The binder covers a largely helical surface on a bacterial DUF91 domain-containing protein, where nonpolar side chains lie among polar and charged ones. All structures and outcomes described here are computed, and none is measured.

The target sequence is MPLFKKKENKLLQIKEKSNPLEKDIQEATEQNLNEIFGLDYISSEFQLNGLRVDTLCFNKESNSFVIIEYKKDKSFSVIDQGFAYLSLMLNHKADFLLEYNERNKNKSLSRESVNWEQSRVIFISPSFTVHQKAAINFKNLPLELWEVHYYDEDLIEYEQIEPFENSENIETVTGGNKLINCELRNAISV

The starting design, a three-helix minibinder of 63 residues, is DKEEAKRILEEALERTKELAEEADENGSEEAARLALAVSMFIMEFVMNHLGADDFIEIFIRFQ

Co-folded model of the target and the binder:
């Protein structure tokens, strides 16, 4: 989509830049989480059970943890990795609480105050494939896809990819949406 | 045998990755939906029969 800067009676095109390094996207996002997503930053590169969480965030409006992952690799499965990260949060709640409390020494978060049903995973990438985009067509999935685009004039665009209007049939095809919601509910009741 | 079950599931995940790649090459939403349905079935099986730690290991570390 062409973007223009208006100066009097002239339009000057602001051109899109080539894709930035993943670490540059992560740094810009982590420094502006409140402005972009309304999220509070907890930590970067959180290590747990030999796995690495790129950005760990907290949503104080929903009292829930949010994981943000930055991807340039076109071969990953959004649904598989998204639910693996959700499972990491729901099965290691004490570790996530500890990480929050160590980073926020003046504020303590109890296990009971966290709404684990609102846990989410956000994927950020310059682009997504057809298969990756299809994953967000499931209702009530706690997964989000966000495209990031860099432009001249120090402009950065964050755009959420929205599901298709025909997503109502996904529940019939997958059946698993209801089962996955049950698994999240069961994990919270432990 | 748990290690044999993991090996079989990892092979199945490799096949679903091939389906996803074909869907992307052809721009096929139908093939993408099929690959997603297979992934959801495998995910449900792992959660119900192997447990959460195996779920995390299989789905995060599988490339």

Each variant carries substitutions in the binder and is compared with the template, the best design up to that point.

The first variant is M40L+F55L. M40, in binder helix 2, contacts target I79 and I180, while F55, in helix 3, lies against target F83, A84 and S87. Predicted binding is about the same, and the template stays. L40 reaches I79, F83 and F138, whereas L55 keeps only A84. Gains and losses in nonpolar packing may cancel.

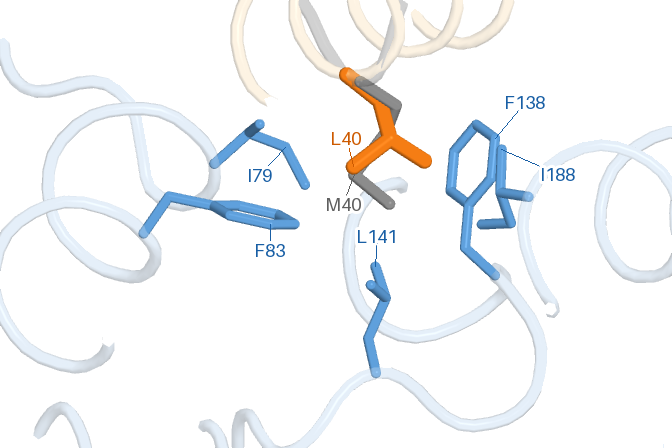
M40L near target I79, F83 and F138, with the old binder laid onto the new pose; old side chains are gray, new ones orange and target residues blue. In every panel, a dashed line is a polar contact in that particular model; a bond that most other predictions lack is treated as absent in the text.

E29D+E44K alters two glutamates in helix 2, which touch target F164 and L179, respectively. According to the structural model, the pair decreases binding. D29 only grazes target V130, and K44 forms a salt bridge with target E183. An exposed ion pair competes with water and may not repay the lost packing.

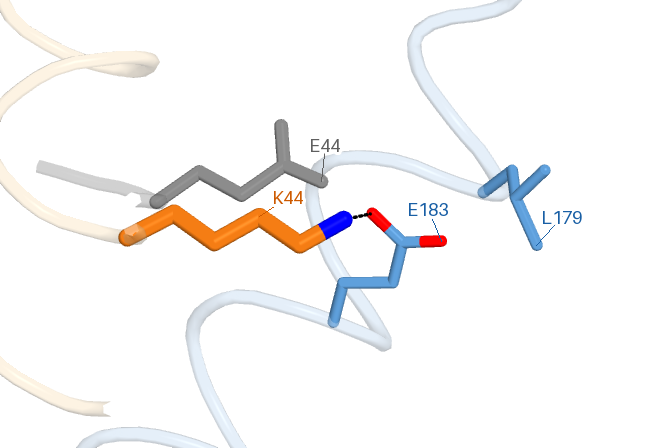
E44K with target L179 and E183.

In L36Y+F59N, the original L36 sits among target I79, H131, A134, A135 and F138, and F59 rests against target D80. The predicted interaction loses much of its strength. The binder cannot be placed reliably, so the new contacts are unknown. Tyrosine may crowd the pocket, and asparagine gives up a broad nonpolar face.

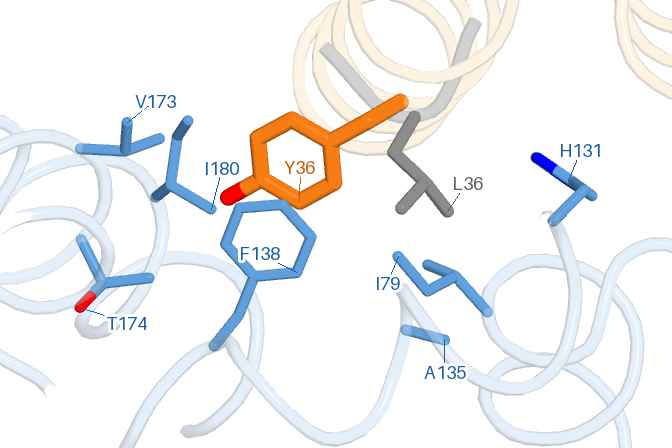
L36Y near target I79, H131, A135 and F138.

A35L+F55M replaces an alanine that brushes target H131 and the ring beside target F83, A84 and S87. Modelled binding worsens sharply, and no dependable complex emerges. Leucine may lack room at position 35, or flexible methionine may be a poor substitute for the ring.

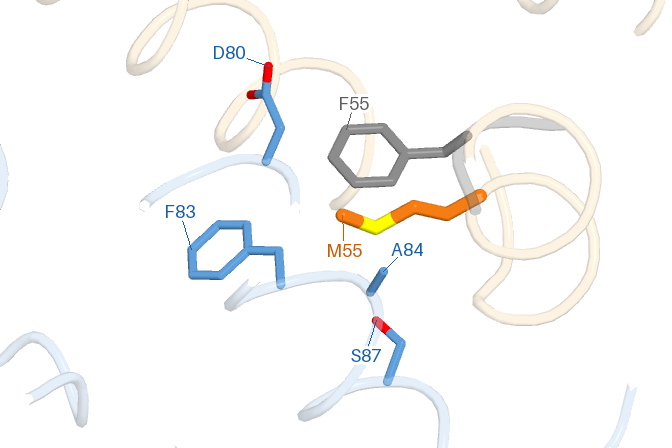
F55M near target F83, A84 and S87.

I42K+M47A changes helix 2, where I42 has no lasting target contact and M47 only skims target E183. The calculations indicate that the pair strongly favors complex formation, and it becomes the template. K42 forms a salt bridge with target D80, while A47 makes no stable contact. The binder shifts, bringing its S39 against target I79, its V46 against F83 and its D53 into a hydrogen bond with H92. The new charge pair is a plausible cause, although trimming M47 may also help the binder settle.

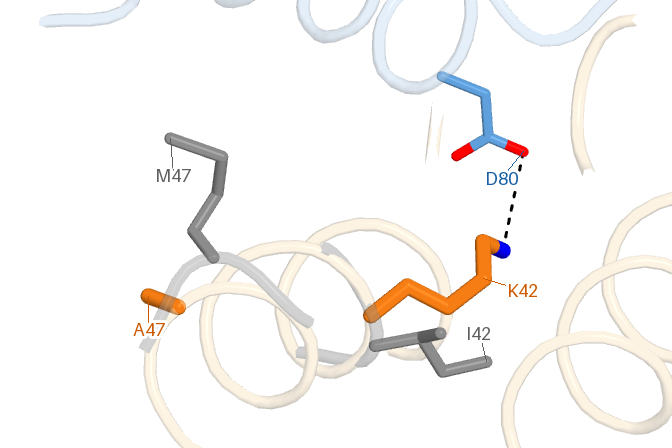
I42K and M47A with target D80, the old binder laid onto the new pose.

D53N+F55I acts on helix 3. D53 hydrogen-bonds to target N49 and H92, and F55 now contacts target F83 and A84. The variant is predicted to be far worse than the template, and its position is uncertain. Losing the charge may weaken the hydrogen bonds, while branched isoleucine cannot reproduce a flat ring.

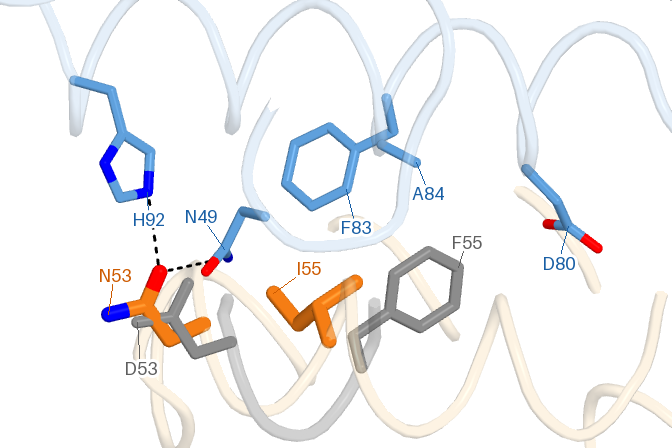
D53N and F55I near target N49, H92, F83 and A84.

F41V+F55I exchanges two rings: F41, against target N181, L184 and I188, and F55, against target F83 and A84. In the structural model, binding decreases greatly, with no trustworthy placement. Both replacements are smaller and branch near the backbone, which could cost packing and helix stability.

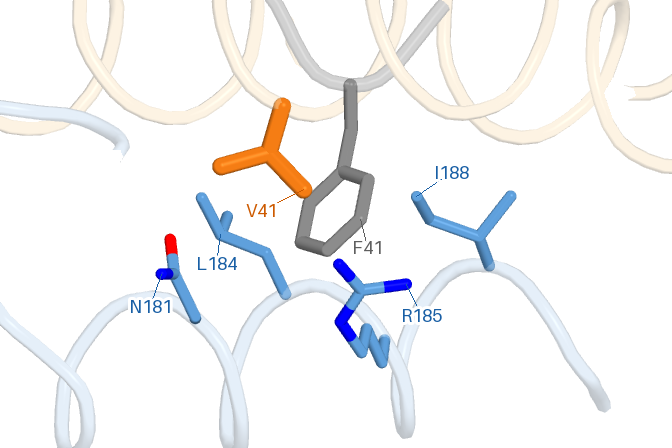
F41V near target N181, L184 and I188.

L34R+F55L pairs a change at L34, which makes no regular target contact, with another at the ring beside target F83 and A84. The computed interaction is much weaker, and the complex is poorly defined. Since F55L was tolerated alongside M40L, suspicion falls on the arginine, but that earlier result came from a different template.

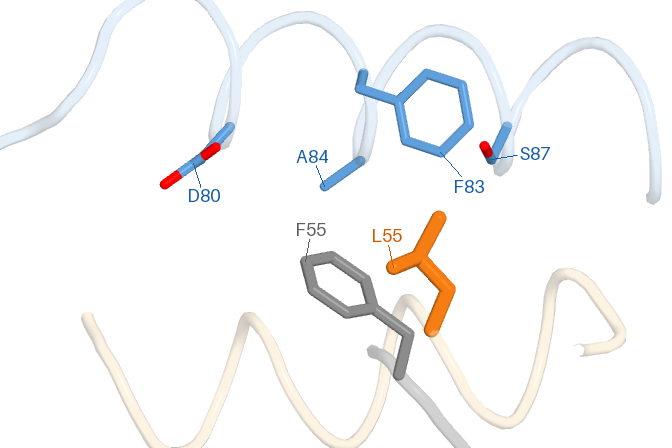
F55L near target D80, F83 and A84.

L34H+M43A changes the same leucine along with M43, which lies against target F83. Predicted binding worsens markedly. H34 finds no consistent partner and A43 still touches F83, so the contacts do not explain a loss this large. Alanine buries less surface, and both poor results at position 34 would fit a need for a nonpolar residue there.

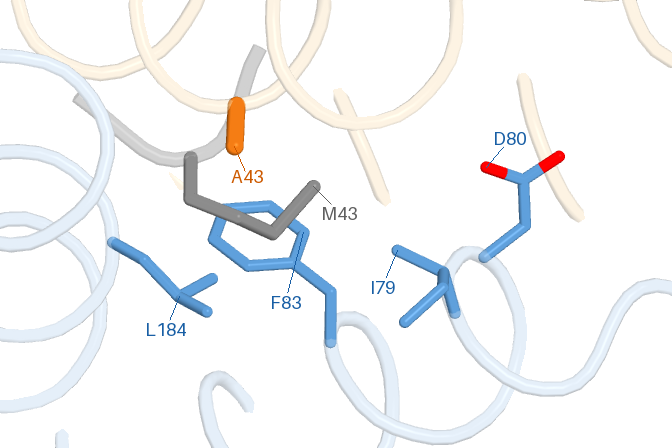
M43A near target I79 and F83.

In A12L+F41L, A12 of helix 1 starts at the fringe of target I188, and F41 covers target N181, L184 and I188. The calculations indicate that the pair disfavors complex formation. Neither leucine holds a target contact, and binder S39 loses its hydrogen bond to target D80. As with valine, position 41 may suffer from a smaller side chain.

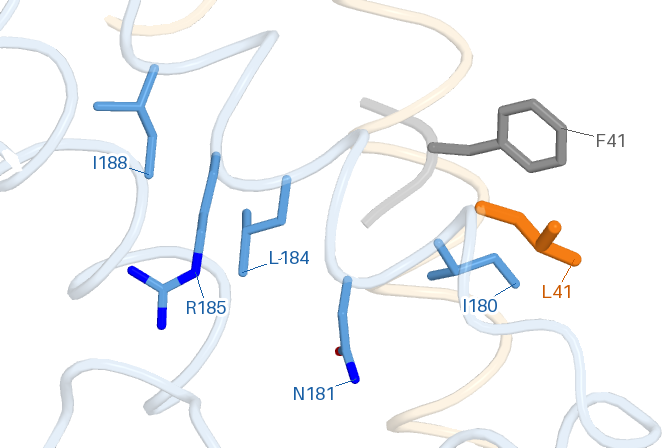
F41L near target N181, L184 and I188.

D53Q+F59Q replaces the partner of target N49 and H92 and the ring that now spans target D80, Q81 and A84. Predicted binding falls far below the template's, and the model finds no convincing arrangement. Removing the charge at 53 or the ring at 59 has accompanied a large loss each time, though neither change is isolated.

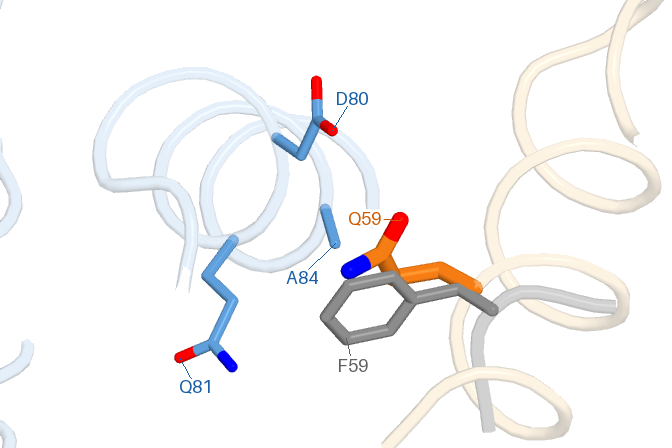
F59Q near target D80, Q81 and A84.

F41W+F55Y again changes the rings facing target N181, L184 and I188 and target F83 and A84. According to the structural model, binding increases, and the variant becomes the template. Y55 keeps its contacts and adds a hydrogen bond to the backbone of target D80, while W41 shows no persistent contact in this model. Tyrosine probably suits the site by adding a donor to the ring, but tryptophan may contribute too.

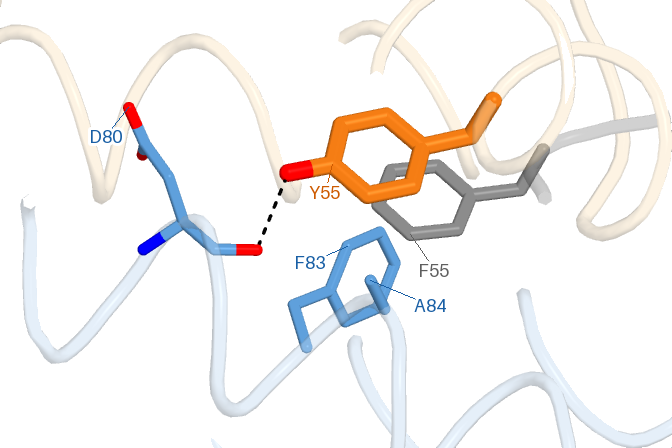
F55Y with target D80, F83 and A84.

L13F+L36I changes L13 of helix 1, which just reaches target D80, and L36, now against target I79, A135 and F138. The predicted interaction gains strength, and both substitutions enter the template. F13 rests against D80, and I36 adds target A134 to the leucine's partners. Binder L34 also meets target E183, and binder M40 meets target L141. Closer packing is a likely explanation: unlike tyrosine, isoleucine changes the shape at 36 without adding bulk.

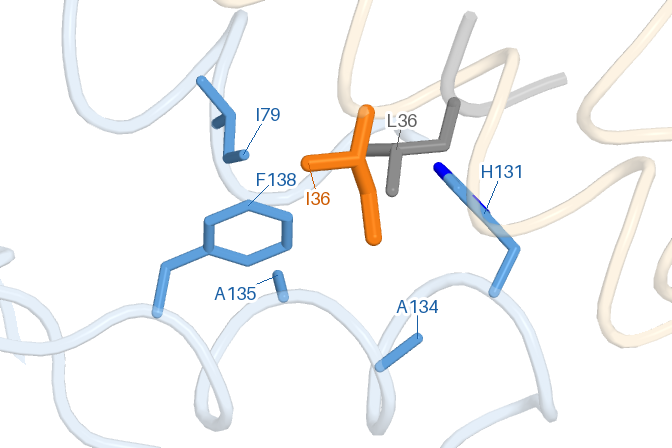
L36I among target I79, A134, A135 and F138.

A20N+I56T replaces A20, which touches target H131, and I56, which lies against target L51, S87 and L88. Modelled binding worsens. N20 gains a hydrogen bond to H131, but T56 retains only L51, and binder A52 loses target N91. The added hydrogen bond apparently cannot offset poorer packing along helix 3.

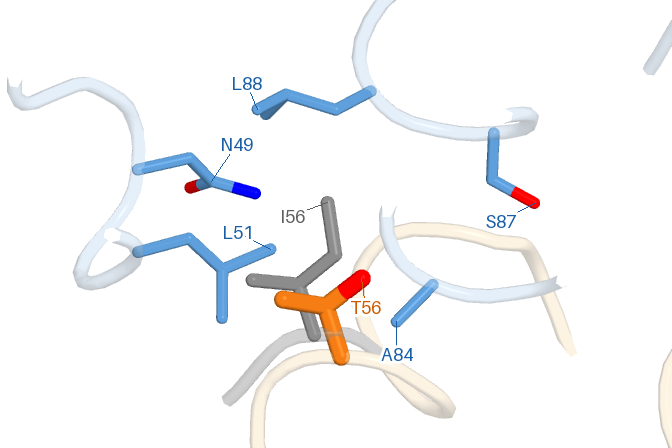
I56T near target L51, S87 and L88.

D24M+I56V changes the same isoleucine together with D24, which hydrogen-bonds to target T129 and the backbone of V130 and H131. The calculations indicate that the pair strongly disfavors complex formation. The binder shifts, M24 lies against target K74 and S75, and V56 touches L51 and A84 but neither S87 nor L88. Methionine cannot replace the aspartate's hydrogen bonds, and valine, like threonine, may be too short.

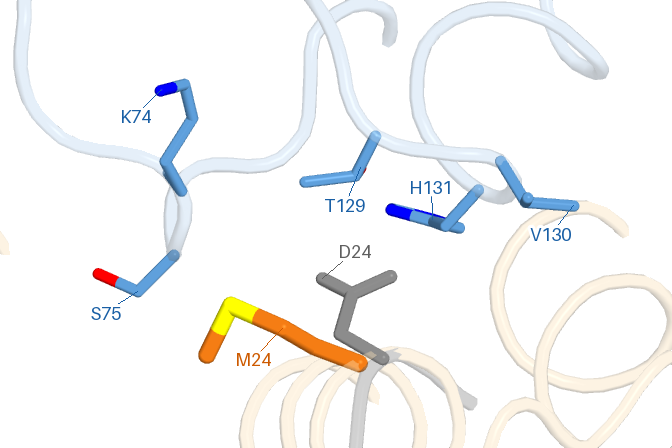
D24M near target K74, S75, T129, V130 and H131.

The best design overall is the L13F+L36I variant, which also carries I42K+M47A and F41W+F55Y. It is predicted to bind far better than the start, with a confidently modelled interface in which W41 does contact target L184 and I188.

Its sequence is DKEEAKRILEEAFERTKELAEEADENGSEEAARLAIAVSMWKMEFVANHLGADDYIEIFIRFQ

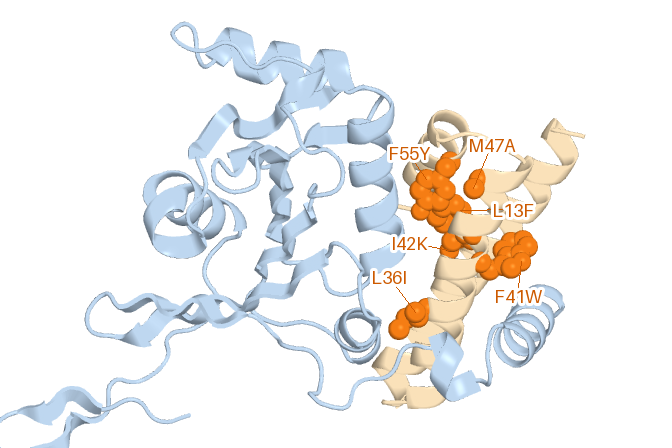
The final complex, with the target pale blue, the binder pale orange and side chains that differ from the start as orange spheres.

For this target, the predictions favor nonpolar packing held in place by well-positioned polar groups. In binder helix 2, they favor isoleucine at 36 for the pocket around target I79 and F138, methionine at 43 against F83, and a large aromatic residue at 41 beside L184 and I188. In helix 3, they favor a full-sized aliphatic residue at 56 for target L51 and L88, and rings at 55 and 59 around A84.

Target D80 is a focus, receiving a salt bridge from binder K42, hydrogen bonds from S39 and Y55, and packing from F13 and F59. Binder aspartates at 24 and 53 appear to secure the edges, at target T129 to H131 and at N49 and H92. Because all substitutions came in pairs, individual preferences remain inferences. The predictions argue against losing these aspartates, shrinking 41 or 56, adding bulk at 36, placing polar residues at 34 or 59, and trading established packing for a lone polar contact.